The target is a type II toxin-antitoxin system VapC family toxin from Candidatus Woesearchaeota.

Target sequence: MRYFFDTYALVEIAEGSLSYEKYLESDAVTLKDNLAELYYFLLKKYDDKTADFFLDKFSKIAVELPITFIAKAMIFKHNHTKTRFSYIDCLGYIYSLENKRIFLTGDRAFEGMENVELVR

Starting minibinder: EPSLFKMAMDMFVEVKSVLASRGGDGDDDNSKFLEAMLLFAQFVARVIRRARRDRRRRRRRRQ

A model of the two together, with the target as the first chain:
Amino acid sequence: MRYFFDTYALVEIAEGSLSYEKYLESDAVTLKDNLAELYYFLLKKYDDKTADFFLDKFSKIAVELPITFIAKAMIFKHNHTKTRFSYIDCLGYIYSLENKRIFLTGDRAFEGMENVELVR
Amino acid sequence: EPSLFKMAMDMFVEVKSVLASRGGDGDDDNSKFLEAMLLFAQFVARVIRRARRDRRRRRRRRQ
């Protein structure tokens, strides 16, 4: 299965979540923006050594966001203001749709949305 | 092909080396780092064991 890991998934994998074990065997990518969020989370909860370790390793699955996806993602955000999706959520979700990857998250804001695998 | 699993295997080896070199430290600046590395090492170890069981099951079904 081909996945996109949002920040929630990256955090769960970094912290060894049992419910995320099977995704380690998947074909997965993420955005540098998601890695920035991961880094800050790890910096706050642990330290810079931990954050550096995971940034270095997950950078190998980081992909570039084509410019043409920015407009689509921001239109999507504009049309879904009630859910209060972050800019980064919308970038990752649209990237996933456009590249036929399943958007992997535990964020309940995505519950019921197409192309989402919700795992807590 | 390089996969998240192959990346995780390489990370696991590195983490085990870190944990082995620091196992005797007491009150240490690195306690949060060592905690994070232990959690991740345990996680990867479980994933490796599961992957090996799944491969054995698939081979038995095809025979």

All structures and binding effects here are computational predictions, with no experimental measurements behind them.

The first trial is V13E, and once it is made, the predicted interaction stays about the same as in the starting design, our reference. Neither valine nor glutamate at this spot on the binder's first helix makes steady contact with the target, which probably explains why the added charge matters so little. Val13 stays.

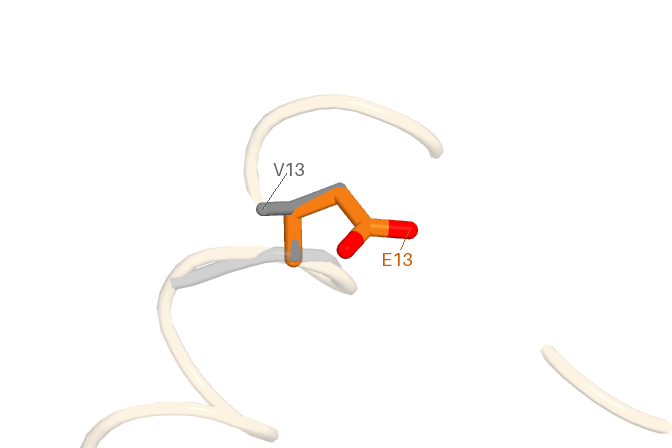
V13E, with the old side chain in gray and the new in orange; target residues are blue in close-ups, but none is near enough to appear here. Throughout, dashed lines are the polar contacts of just the one model drawn; a bond that most other predictions lack is treated as absent in the text.

Carrying F40Y, the binder is predicted to interact far more weakly than the reference. Phe40, on the second helix, rests against the target's Ala14 and Phe54, while the tyrosine variant has no reliable modelled placement. Tyrosine adds only a hydroxyl, so this greasy site may be particular about both shape and polarity.

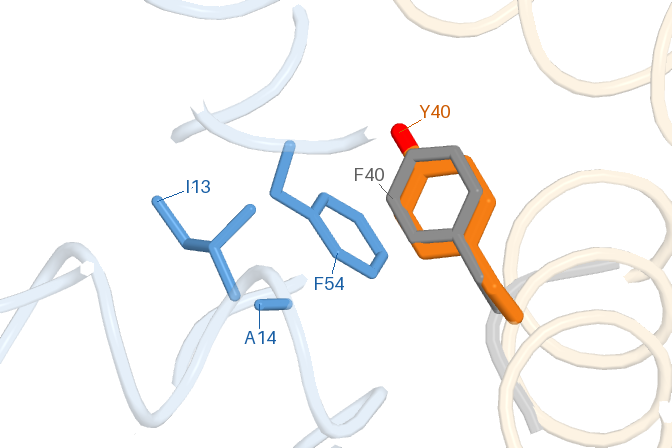
F40Y beside the target's Ile13, Ala14 and Phe54.

Following K32Q, the modelled complex is much less stable. The binder's Lys32 lies against the target's Tyr46, but with glutamine the binding arrangement becomes uncertain. Lysine's long, positively charged side chain may suit an aromatic ring better than a shorter, neutral amide does.

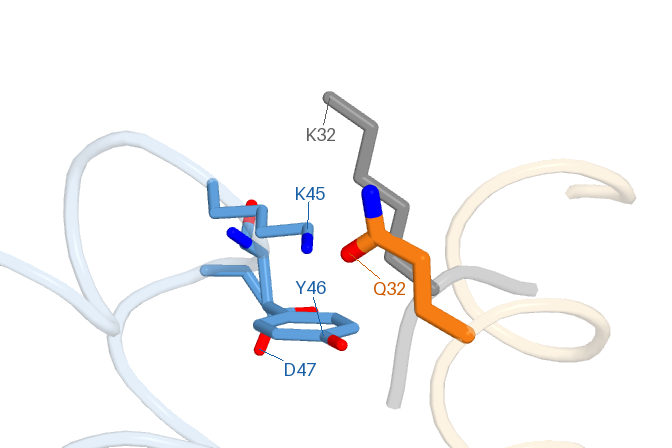
K32Q laid onto the earlier design's pose, with the target's Lys45, Tyr46 and Asp47.

Once F33Y is made, predicted binding is essentially unchanged. Both rings sit against the target's Lys49 and Thr50, so the hydroxyl seems to be accommodated without adding anything useful. The reference keeps Phe33.

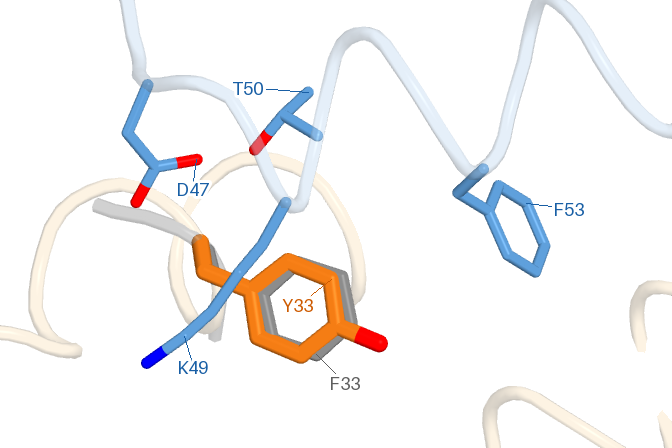
F33Y near the target's Asp47, Lys49, Thr50 and Phe53.

With R46F, the binder's computed interaction falls far below that of the reference. Arg46 hydrogen-bonds to the backbone of the target's Gly16, lies along Leu18 and Glu21, and forms a salt bridge with Glu21. Phenylalanine can supply neither the hydrogen bond nor the charge, a likely reason the variant cannot be placed with confidence.

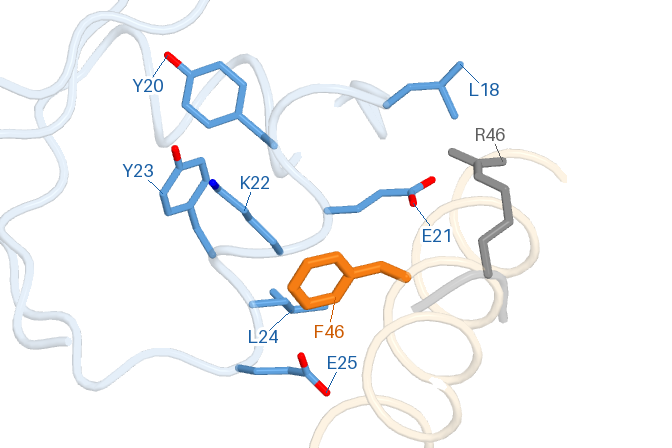
R46F laid onto the earlier design's pose, with the target's Leu18 and the stretch from Tyr20 to Glu25.

Following F40N, the complex is predicted to be far less stable. A small polar amide replaces the ring that meets the target's Ala14 and Phe54, and no dependable pose emerges. Asparagine presumably covers this hydrophobic surface poorly.

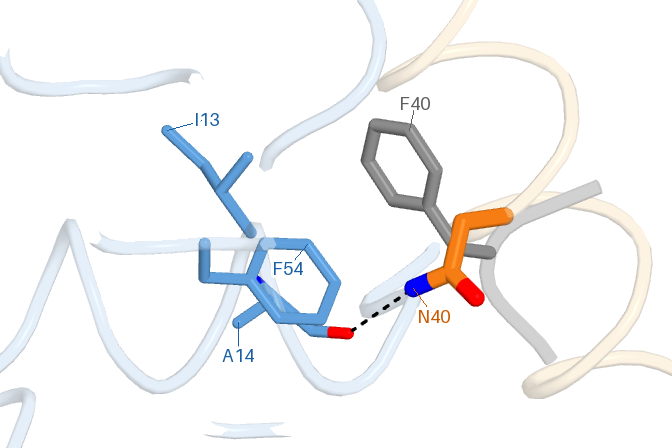
F40N with the target's Ile13, Ala14 and Phe54.

Once F40I is made, the modelled interaction is severely undermined, and the binder's position is again uncertain. Isoleucine is hydrophobic, but it is shorter than phenylalanine and branches near the backbone. Reaching the target's Ala14 and Phe54 appears to take the right shape as well as a nonpolar side chain.

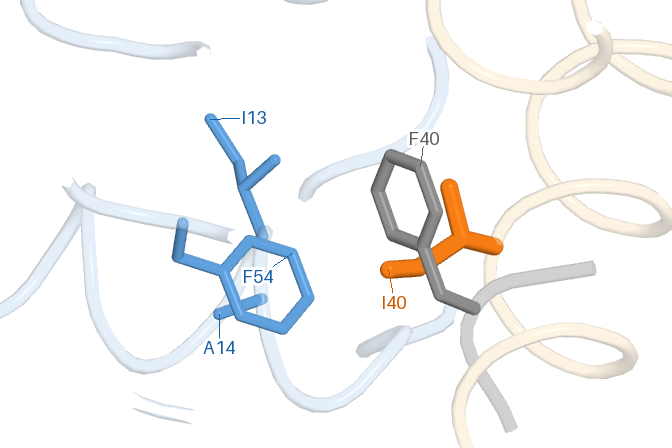
F40I laid onto the earlier design's pose, near the target's Ile13, Ala14 and Phe54.

Carrying V47L, the binder has a much weaker predicted interaction. Val47, on the second helix, nestles against the target's Glu21 and Leu24, whereas the leucine variant has no trustworthy pose. Just one extra carbon and a shifted branch are involved, which suggests a snug fit.

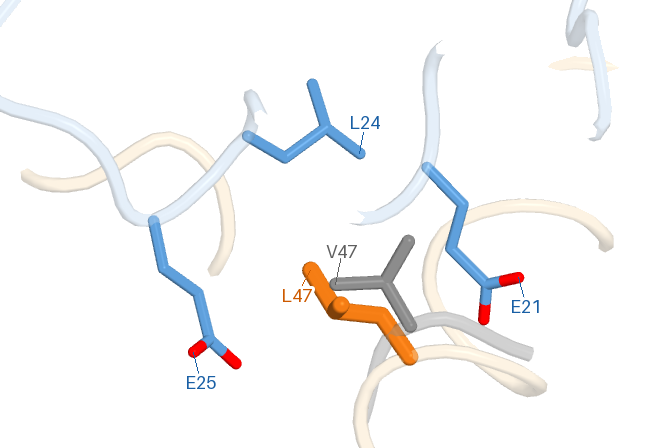
V47L alongside the target's Glu21, Leu24 and Glu25.

Following F43W, the computed stability of the complex drops sharply. The binder's Phe43 is surrounded by the target's Ile13, Gly16, Ser17, Tyr20, Glu21 and Leu24. With tryptophan the binding mode is unresolved, plausibly because its double ring is too large for that pocket.

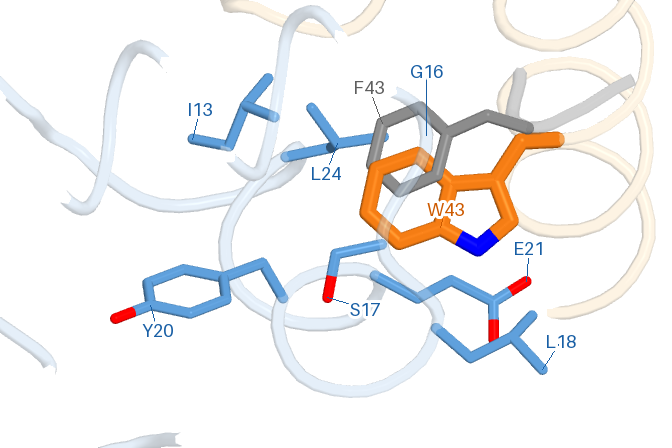
F43W among the target's Ile13, Gly16, Ser17, Leu18, Tyr20, Glu21 and Leu24.

Once V15A is made, the predicted interaction is strengthened. Val15 on the first helix touches the target's Phe53, while alanine has no steady contact. Elsewhere, the binder's Met11 picks up the target's Phe58, and its Met37 loses Phe54. These contacts alone do not explain the gain, though alanine favors helices more than valine does and may let this one settle better. The V15A design becomes the reference.

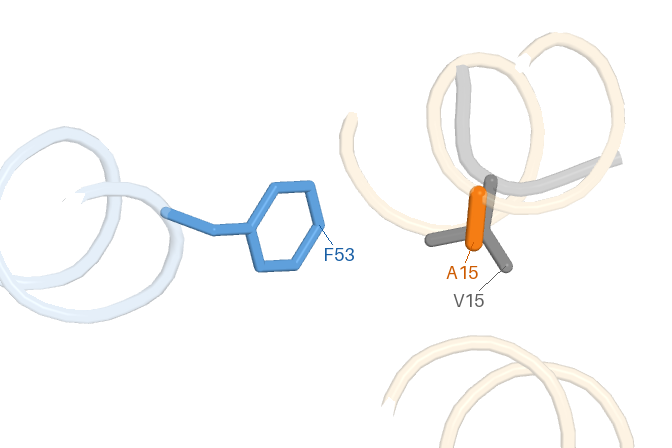
V15A next to the target's Phe53.

Carrying D29H, the binder roughly matches the new reference in predicted binding. Asp29, near the start of the second helix, only grazes the target's Asp47, and histidine finds no lasting partner. The position seems too peripheral for its charge to count, and Asp29 stays.

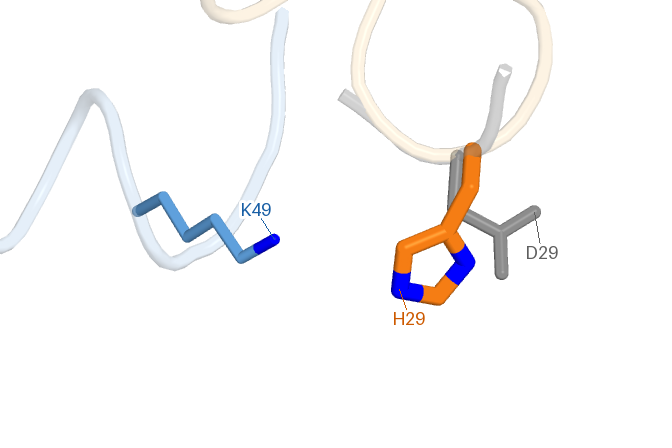
D29H near the target's Lys49.

Following V47F, the modelled complex is far less stable. Valine's contacts with the target's Glu21 and Leu24 give way to an arrangement too uncertain to interpret. As with leucine, extra bulk is the likely problem.

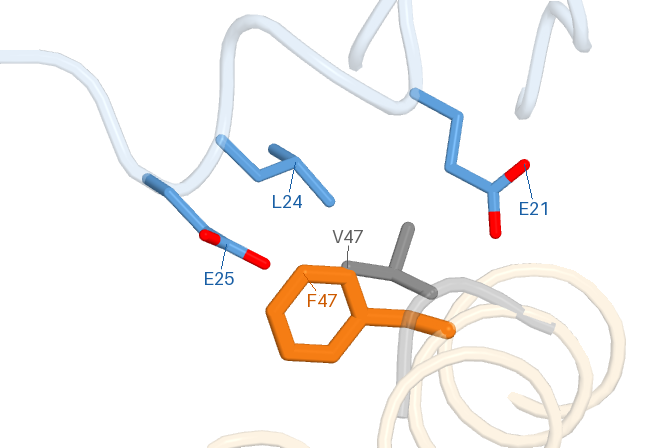
V47F with the target's Glu21, Leu24 and Glu25.

Once F40D is made, predicted binding is greatly weakened, and no convincing pose remains. Aspartate removes the ring and brings a negative charge to the target's nonpolar Ala14 and Phe54. Together with the tyrosine, asparagine and isoleucine results, this points to a site that needs phenylalanine's particular shape and lack of polarity.

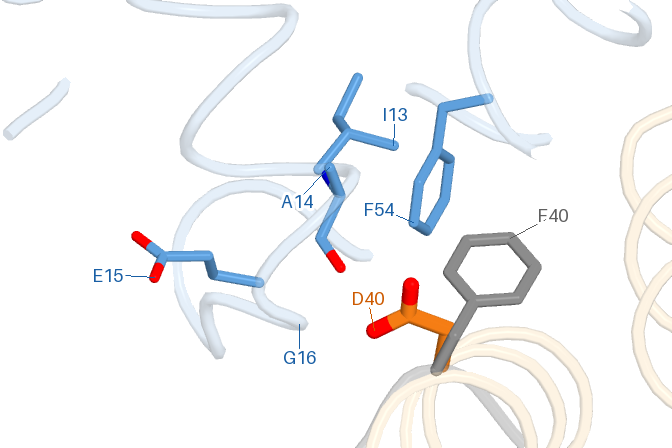
F40D laid onto the earlier design's pose, with the target's Ile13, Ala14, Glu15, Gly16 and Phe54.

Carrying F33T, the binder is expected to hold the target much more weakly. In the reference, Phe33 lies against the target's Lys49 and Thr50, and its backbone hydrogen-bonds to Asp47. The threonine variant cannot be positioned reliably. Since tyrosine is tolerated here, the broad aromatic ring is probably what matters.

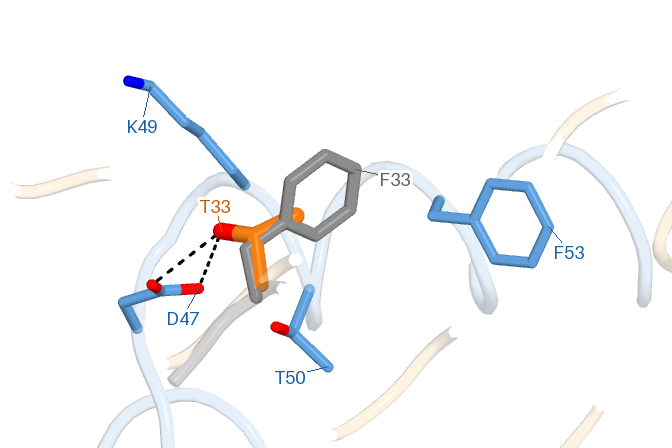
F33T beside the target's Asp47, Lys49, Thr50 and Phe53.

Following M11I, the complex is predicted to be much less stable. Met11, on the first helix, reaches the target's Phe53, Phe54, Lys57 and Phe58, but isoleucine keeps only Phe53 and Lys57. The binder's Phe33 gains Phe53 while losing its backbone hydrogen bond to Asp47, and its Met37 regains Phe54. Methionine's long, flexible chain apparently reaches among these aromatic rings in a way that a short, branched one cannot.

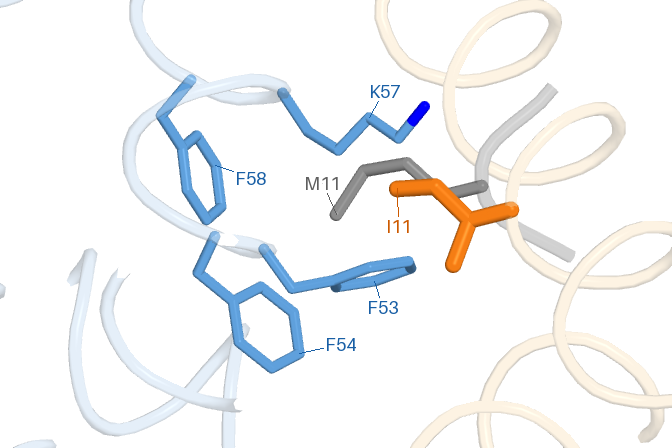
M11I facing the target's Phe53, Phe54, Lys57 and Phe58.

Once S3F is made, the computed interaction grows stronger. Ser3, at the start of the first helix, has no steady target contact, whereas phenylalanine packs against the target's Lys60 and Ile61. The binder's Pro2 also comes to rest on the target's Glu25, while its Leu4 gives up a contact with Ile61. The ring likely extends the interface by covering isoleucine and the nonpolar stem of lysine. This design, with both Phe3 and Ala15, becomes the reference.

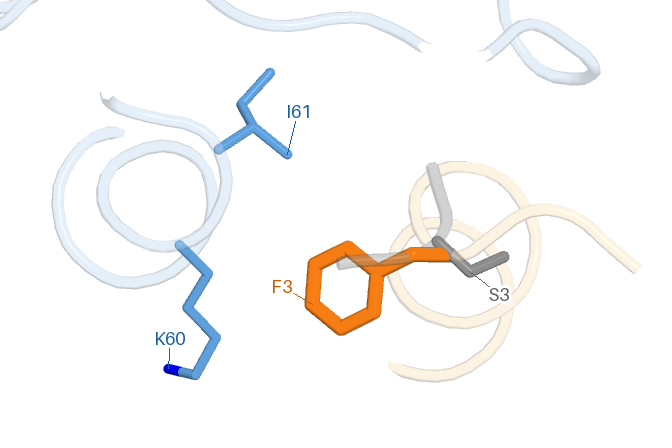
S3F with the target's Lys60 and Ile61.

Carrying M37A, the binder falls far short of the reference in predicted binding. Met37 on the second helix leans on the target's Phe53, and with alanine the pose becomes doubtful. Cutting the side chain to a methyl group may leave a gap against that ring.

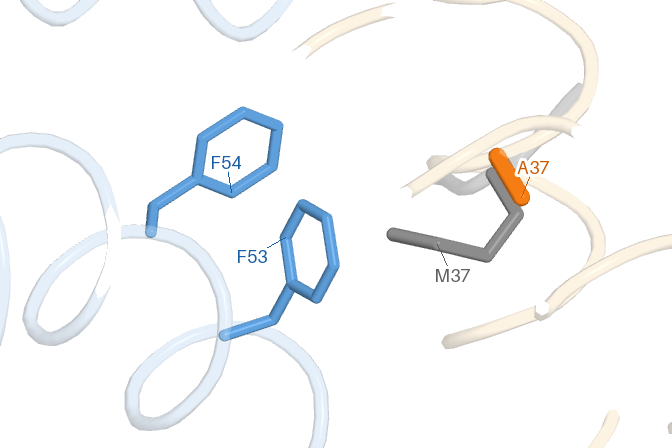
M37A near the target's Phe53 and Phe54.

Following V47F, now made alongside Phe3, the modelled complex is less stable than the reference. This time the ring can be placed, keeping valine's contacts with the target's Glu21 and Leu24 and adding Glu25. However, the binder's Phe5 loses Glu25 and its Met11 loses Phe58. The larger side chain may nudge the first helix out of position, with Phe3 perhaps softening the penalty. Val47 stays.

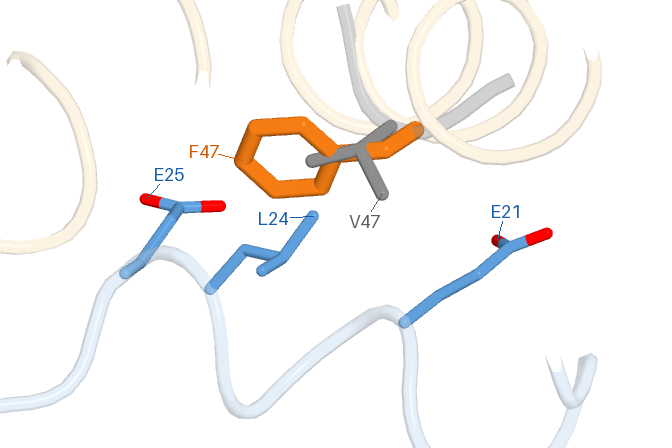
V47F beside the target's Glu21, Leu24 and Glu25.

The best design overall carries S3F+V15A and is predicted to bind far better than the starting design, with a confidently modelled interface.

Final sequence: EPFLFKMAMDMFVEAKSVLASRGGDGDDDNSKFLEAMLLFAQFVARVIRRARRDRRRRRRRRQ

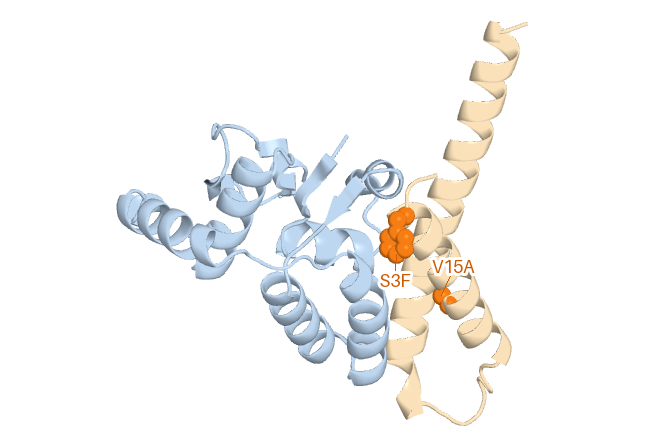
The final complex, with the target in pale blue, the binder in pale orange and the side chains changed by S3F+V15A as orange spheres.

Against this target, the predictions favor closely fitted hydrophobic side chains on both helices. On the second helix, that means Phe40 against the target's Ala14 and Phe54, Phe43 in the pocket lined by Ile13, Tyr20 and Leu24, and a compact Val47 beside Glu21 and Leu24. Binder position 33 prefers an aromatic ring, either phenylalanine or tyrosine, over the target's Lys49 and Thr50. Long, flexible methionines at binder positions 11 and 37 suit the aromatic patch around the target's Phe53. On the first helix, the predictions also favor phenylalanine at position 3, reaching the target's Lys60 and Ile61, and alanine over valine at position 15.

Charged residues complete the modelled interface, with the binder's Arg46 engaging the target's Glu21 and Gly16 backbone, and its Lys32 lying against Tyr46. The final model also has salt bridges from binder Glu14 to target Lys57 and from binder Arg50 to target Glu21, though neither binder residue was varied. The predictions argue against enlarging positions 43 or 47, shortening 11, 33 or 37, giving up the positive side chains at 32 or 46, or replacing Phe40, even with tyrosine. Positions 13 and 29 make little difference in the substitutions tried.